The target was profilin from Lichtheimiaceae: MSWQQYVDENLIGTGNVSQAGIFGLKDGSPWATSPSFEVKSSDIKKIIAGFHDQGISLHMSGIHVAGVMYSVIKADNLSIYGKKGTSGVCIAKTEQCLVIGVYKEGIEIGNCAKTVEQMADFLRQKNY

The starting binder was a nanobody, numbered sequentially along its chain: EVQLVESGGGLVQAGGSLRLSCVASGISISDSVLAWYRQPPGNERDWVATIARGRTAYADSVKGRFTVSRDNAKNTLYLQMNSLEPEDTATYYCWDHDSVIWGQGTLVTVSS

Predicted structure:
């Protein structure tokens, strides 16, 4: 199964995630993204730094994803979640990549987070 | 153009102290989120400390021994390293959050 199939079927296709992507940790490059979900590599690098520094950088700057700024609501070494009104972002880190899911009005954060975390667990089991 | 230049590294005996400097240009460090990272020989780059206005955070391995600070007048970030251990041997880099720019690094060698 290709990286694009994981995004299209296991993230977007669940109905629990409005926009999604998988990004490499080494250089922040996209491995696959849903249509029109364009995340700058500089923003990915800042998110990676936020996994290291206990979230204090992201609490100050916000989480910037695809032109939207989210306020941090959770940050640890494996997961960073952000919120903007009824929308938000769930980010999970594996050894090689980030799984990013955006939810919008009508989708519960818990369902988005579960979908993103399950994909990350699957990838970890595959040594990604 | 943002530039970060580290200095102050060298050879020191275990138990000793060093202060590293990172001189910034192209940004004002007073409002910046800045960090120190280190890369031990043959290993990945590890986070050491971050300073964001009045808040600081430290890796568990250096907490209580290292202090990050800044001098706004000199546009310089500091890392005071006390009670150095051989495990602290690494190239130390400063990093600017907003620009995603690294310095070139300064080598610290702690001998037993």
């Amino acid at each position: 199964m290709s990286w694009q199939q994981y995004v299209d079927e296991n993230l977007i296709g669940t109905g629990n995630v409005s926009q999604a992507g998988i990004f490499g940790l080494k250089d922040g490059s996209p491995w696959a993204t849903s249509p029109s979900f364009e995340v700058k590599s500089s923003d990915i690098k800042k998110i990676i730094a936020g996994f290291h520094d206990q979230g204090i950088s992201l609490h100050m700057s916000g989480i910037h994803v695809a032109g939207v700024m989210y306020s941090v609501i959770k940050a640890d070494n494996l997961s960073i979640y952000g919120k903007k009104g009824t929308s938000g972002v769930c980010i999970a880190k594996t050894e090689q990549c980030l799984v990013i899911g955006v939810y919008k009005e009508g989708i519960e954060i818990g369902n988005c987070a579960k979908t993103v975390e399950q994909m990350a667990d699957f990838l970890r089991q595959k040594n990604y | 153009e943002v530039q970060l230049v580290e200095s102050g590294g060298g050879l020191v005996q275990a138990g000793g102290s060093l202060r590293l400097s990172c001189v910034a240009s192209g940004i004002s460090i007073s409002d910046s989120v800045l960090a120190w990272y280190r890369q031990p020989p043959g290993n990945e780059r590890d986070w050491v400390a971050t300073i964001a206005r009045g808040r600081t955070a430290y890796a568990d391995s250096v907490k209580g021994r290292f202090t990050v600070s800044r001098d706004n007048a000199k546009n310089t970030l500091y890392l005071q390293m006390n009670s150095l251990e051989p495990e602290d041997t690494a190239t130390y880099y400063c990093w600017d959050h907003d620009s995603v720019i690294w310095g070139q690094g300064t080598l610290v060698t702690v001998s037993s």

All structures and effects described here were computed, and none was confirmed by experiment.

The first mutant, T50G, removed a binder CDR2 side chain that lay against target Ile56. It was predicted to weaken binding greatly, and the starting design remained the incumbent. The nanobody could no longer be placed reliably, perhaps because glycine left a gap beside Ile56 or loosened the binder's backbone.

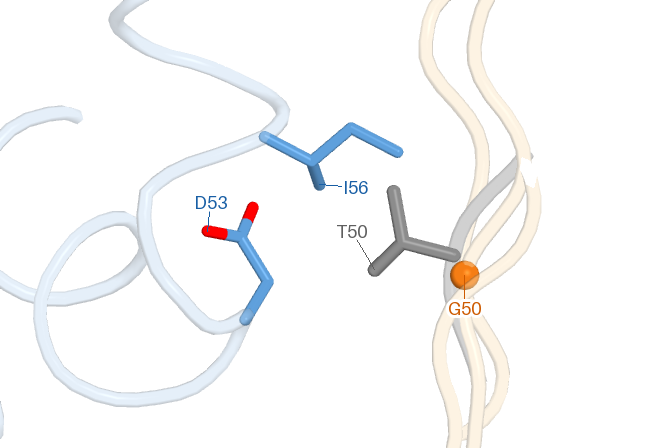
T50G near target Asp53 and Ile56, with the old side chain in gray, the new residue in orange and target residues in blue. Dashes in these pictures mark polar contacts in a single prediction; the description keeps to bonds found in a majority of the models.

In Y58M+H97F, binder Tyr58 had only grazed target Gln54, while His97 in CDR3 had touched target Lys46 and Ser57. The pair gave a predicted gain and became the incumbent. Met58 made no stable contact, but Phe97 kept the histidine's partners and added target Ala49, Leu58 and Ser61. Binder Ala57 also reached target Asp53, and binder Asp98 formed a hydrogen bond to target Ser61. The nonpolar ring probably suited this helical patch, although the mutations were not separated here.

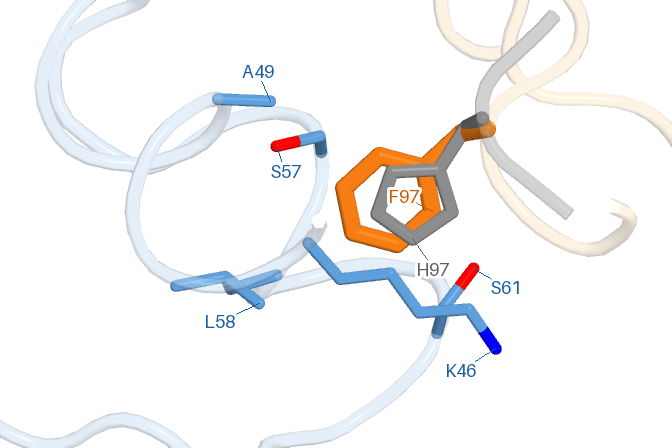
H97F with target Lys46, Ala49, Ser57, Leu58 and Ser61.

M58Y+V100T restored tyrosine in place of the disengaged Met58 and replaced CDR3 Val100, which had rested on target Ser42, Lys45 and Lys46. The modelled interaction got stronger, and both mutations were carried forward. Tyr58 found no lasting partner and Thr100 touched only target Lys46, so the contacts did not explain the gain.

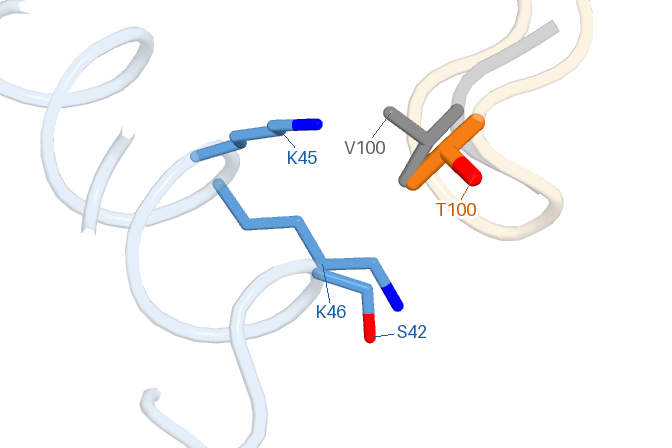
V100T with target Ser42, Lys45 and Lys46.

R55E reversed the charge of a CDR2 residue lying against target Ile56. Predicted binding was essentially unchanged, and the mutation was not kept. Glu55 made the same contact, which suggested that the side chain's carbon atoms mattered more here than its charge.

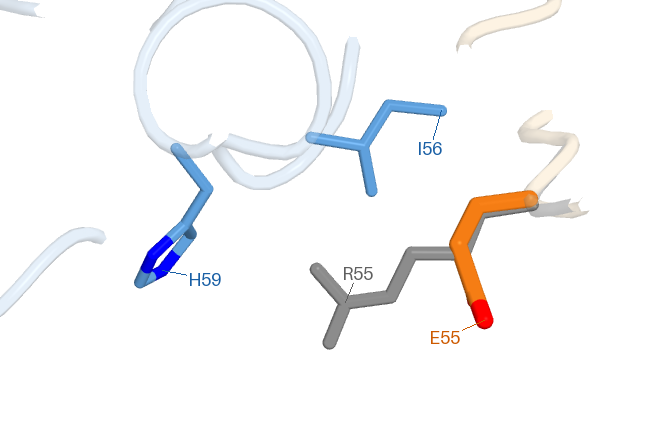
R55E with target Ile56 and His59.

S32R lengthened a CDR1 residue that had just brushed target Met60. It was expected neither to help nor to hurt, so the incumbent stood. Arg32 made equally marginal contact, consistent with a position at the rim of the interface.

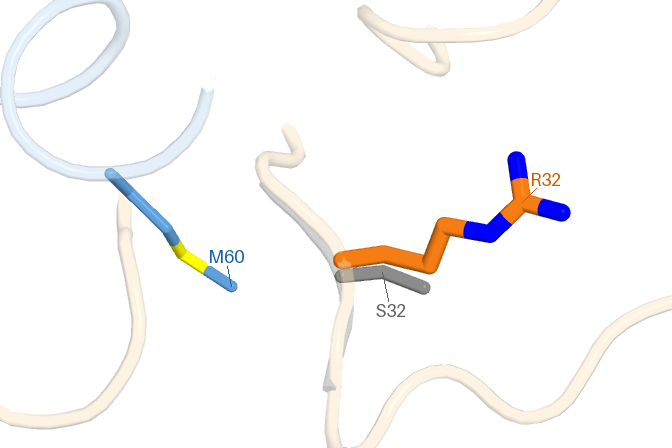
S32R with target Met60.

S32Y+D98L altered the same serine together with CDR3 Asp98, which had a backbone hydrogen bond to target Lys46 and another hydrogen bond to target Ser61. The result was a large predicted loss. Tyr32 had no stable contact, and Leu98 kept only the backbone bond. Binder Arg55 left target Ile56, although framework Tyr37 gained packing and a hydrogen bond with target His52. Losing an acidic group near Lys46 may have been costly, but the tyrosine at 32 could also have contributed.

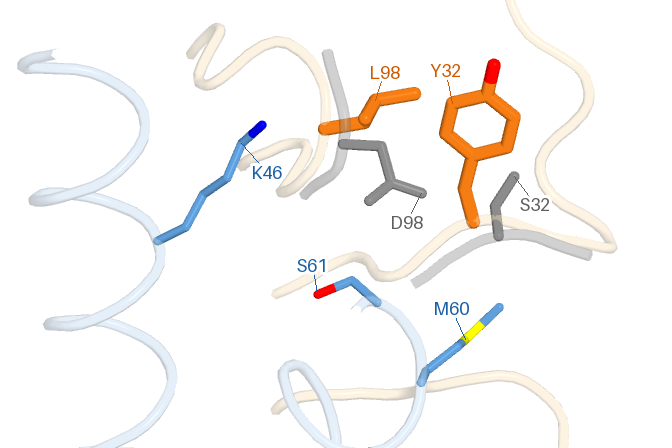
S32Y and D98L with target Lys46, Met60 and Ser61.

F97Y added a hydroxyl to the binder ring seated among target Lys46, Ala49, Ser57, Leu58 and Ser61. This mutant was expected to be a much weaker binder. Tyr97 retained all those partners except Leu58. Binder Asp98 lost its hydrogen bond to target Ser61, while binder Tyr37 gained one to target His52. The site probably had little room for a polar group at the ring's tip.

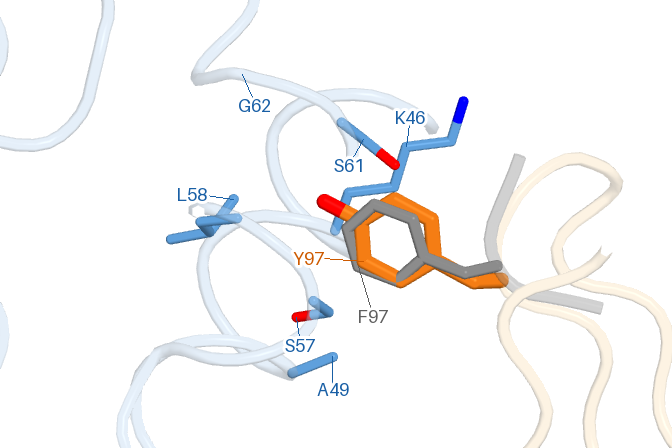
F97Y with target Lys46, Ala49, Ser57, Leu58, Ser61 and Gly62.

S32N+R53N changed two binder neighbors of target Met60: Ser32 had skimmed it, and Arg53 in CDR2 had lain against it. The modelled interaction got far weaker. Both asparagines only grazed Met60, and the bond from binder Asp98 to target Ser61 disappeared. Asparagine may have been too short and polar to cover the methionine as arginine had, though neither mutation was tested alone.

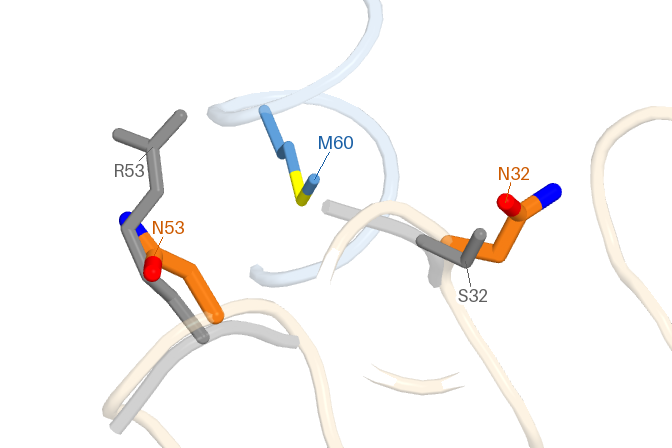
S32N and R53N with target Met60.

A57L+F97I enlarged CDR2 Ala57, which had touched target Asp53, and replaced the ring that reached target Ala49, Leu58 and their neighbors. The combination was predicted to weaken binding sharply. No reliable complex emerged, leaving crowding at 57 and loss of the flat ring at 97 as possible causes.

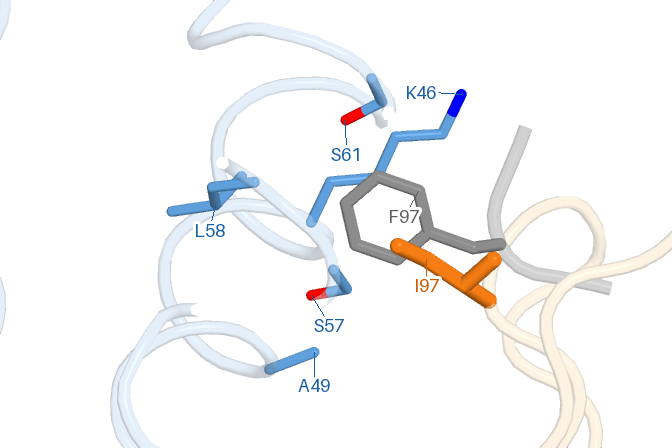
F97I with target Lys46, Ala49, Ser57, Leu58 and Ser61.

F97T+T100Q put a small polar residue in that same ring site and lengthened binder Thr100, which had contacted target Lys46. These mutations were expected to hurt severely. The binder's placement became uncertain, plausibly because threonine could not fill the space left by Phe97, although the role of Gln100 was unresolved.

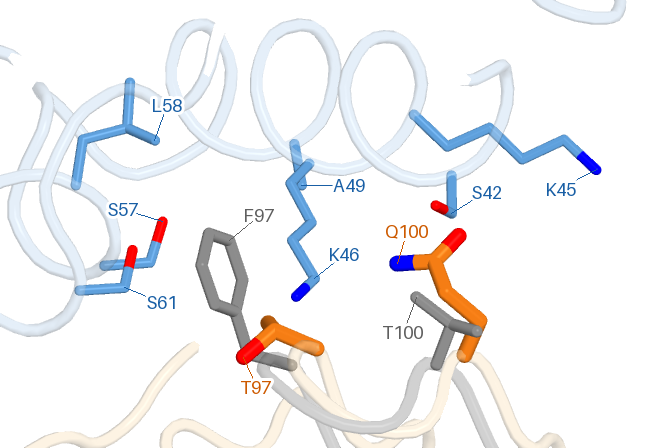
F97T and T100Q with target Ser42, Lys45, Lys46, Ala49, Ser57, Leu58 and Ser61.

V33I+F97H extended CDR1 Val33, which had sat on target Ser57 and Met60, and returned histidine to the site spanning target Lys46, Ala49, Ser57, Leu58 and Ser61. The modelled interaction stayed about level, and the incumbent was retained. Ile33 added target Ser61, whereas His97 touched only Lys46 and binder Asp98 lost its bond to Ser61. A gain at one position may have offset a loss at the other.

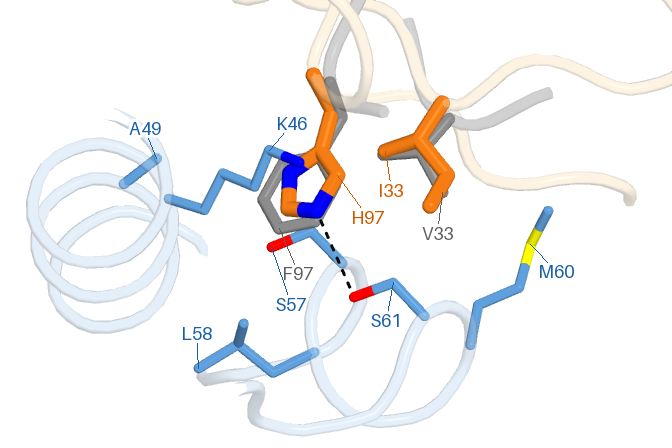
V33I and F97H with target Lys46, Ala49, Ser57, Leu58, Met60 and Ser61.

T50K+R55L replaced two CDR2 residues that had contacted target Ile56, with Thr50 also touching target Asp53. A large predicted loss followed, and no dependable binding geometry was found. Since glycine at 50 had also fared poorly and glutamate at 55 had been tolerated, the loss of a compact, well-fitting threonine was the likelier cause.

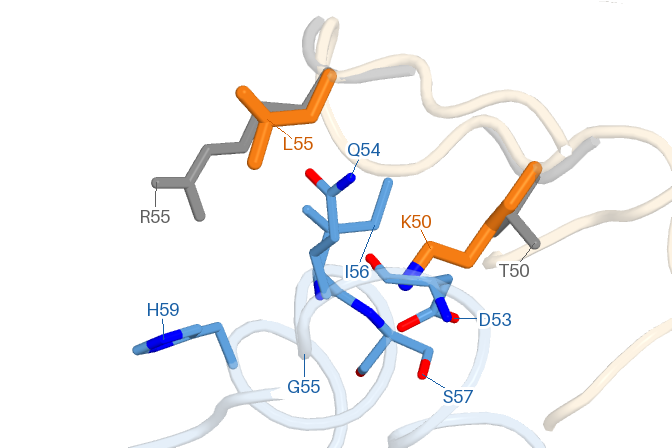
T50K+R55L laid onto the earlier design's pose, with target Asp53, Gln54, Gly55, Ile56, Ser57 and His59.

V33I alone added one carbon to the binder side chain facing target Ser57 and Met60. It was predicted to strengthen binding, and this mutant became the incumbent. Ile33 kept both partners, perhaps filling the space between them more snugly. Binder Tyr37 gained a hydrogen bond to target His52 and binder Ala57 reached target Ile56, while the bond from binder Asp98 to target Ser61 was lost and so appeared dispensable. Comparison with V33I+F97H also supported phenylalanine over histidine at 97.

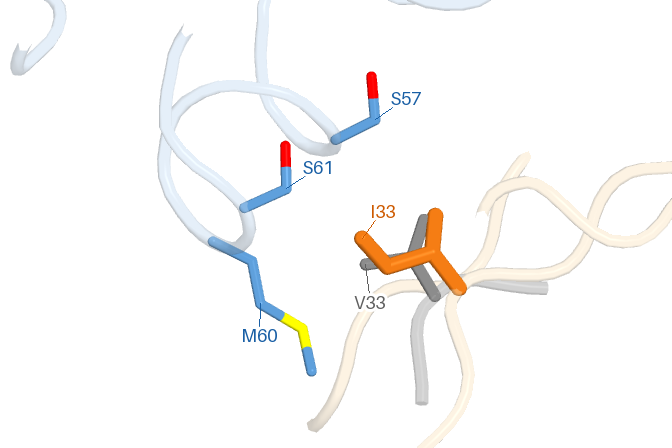
V33I with target Ser57, Met60 and Ser61.

In A52Y+D98Q, CDR2 Ala52 had touched target Ile56, and binder Asp98 had made its backbone bond to target Lys46. The mutant was expected to be a far weaker binder. Gln98 preserved that bond, but Tyr52 met target Met60 instead of Ile56. Binder Trp47 gained target Gln54 and Ile56, and binder Thr50 exchanged target Asp53 for Met60. Binder Ile33 lost target Ser57, and binder Tyr37 lost its bond to target His52. The bulky tyrosine may have displaced the nanobody, though removing the charge at 98 could also have mattered.

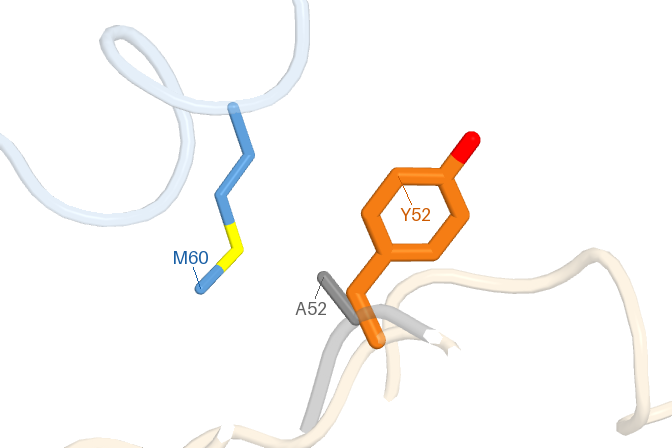
A52Y with target Met60, the old binder laid onto the new pose.

R53T+T100N shortened binder Arg53, which had covered target Met60, and replaced binder Thr100, by then touching target Ser42 and Lys46. The modelled interaction became much weaker. Thr53 still contacted Met60, but Asn100 only skimmed target Ser42 and Lys45, and binder Ala52 and Ala57 both left target Ile56. Packing seemed to loosen in both loops, and neither mutation could be singled out.

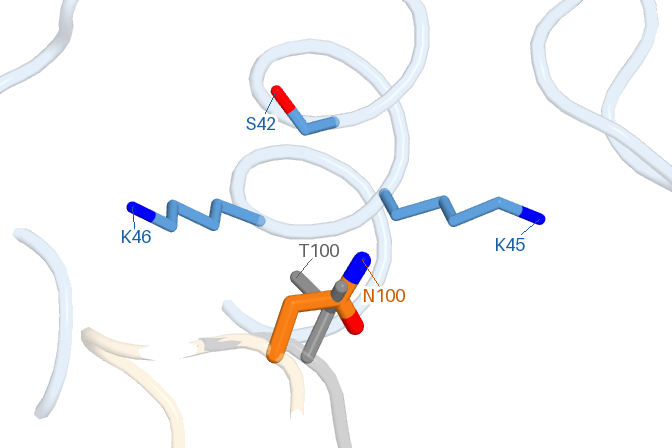
T100N with target Ser42, Lys45 and Lys46.

I33K+A57W introduced a charge where binder Ile33 had met target Ser57 and Met60, and a large ring where binder Ala57 had met target Asp53 and Ile56. The pair was expected to hurt greatly. The complex could not be modelled with confidence; either a charge in a nonpolar contact or excess bulk at 57 might have been responsible.

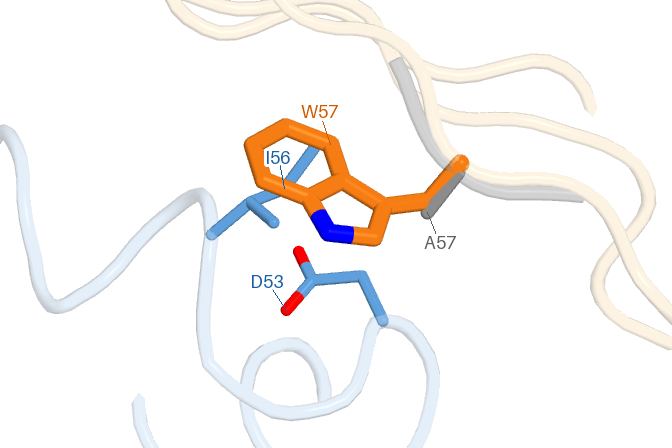
A57W with target Asp53 and Ile56, the mutant laid onto the earlier design's pose.

The best design carried V33I+H97F+V100T, had a confidently modelled interface and was expected to be a much stronger binder than the start: EVQLVESGGGLVQAGGSLRLSCVASGISISDSILAWYRQPPGNERDWVATIARGRTAYADSVKGRFTVSRDNAKNTLYLQMNSLEPEDTATYYCWDFDSTIWGQGTLVTVSS

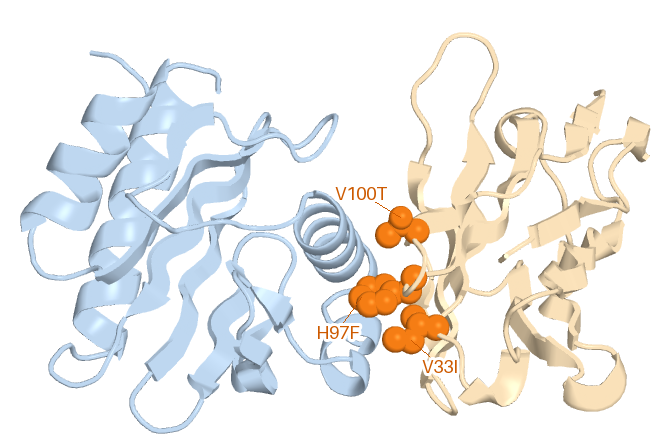
The whole final complex, with the target in pale blue, the binder in pale orange and side chains that differ from the start as orange spheres.

Overall, the predictions favored close, largely nonpolar packing on this helical surface of profilin. The clearest preferences in the binder were phenylalanine at 97, against target Lys46, Ala49, Ser57, Leu58 and Ser61, and isoleucine at 33, against target Ser57 and Met60. Compact binder residues Thr50, Ala52 and Ala57 surrounded target Ile56, while binder Arg53 covered target Met60. Binder Asp98 made a backbone bond to target Lys46, and binder Thr100 touched that lysine and target Ser42. Binder Tyr37, Trp47 and Trp95 supplied contacts around target Ala49, His52 and Asp53 but were never varied. Arginine at binder position 32 and glutamate at 55 were tolerated without benefit. The predictions disfavored glycine at 50 and tyrosine at 97. On the less direct evidence of paired mutations, they also argued against bulk at 52 or 57, lysine at 33 or 50, nonaromatic residues at 97, shorter residues at 53, amides at 100 and replacement of Asp98.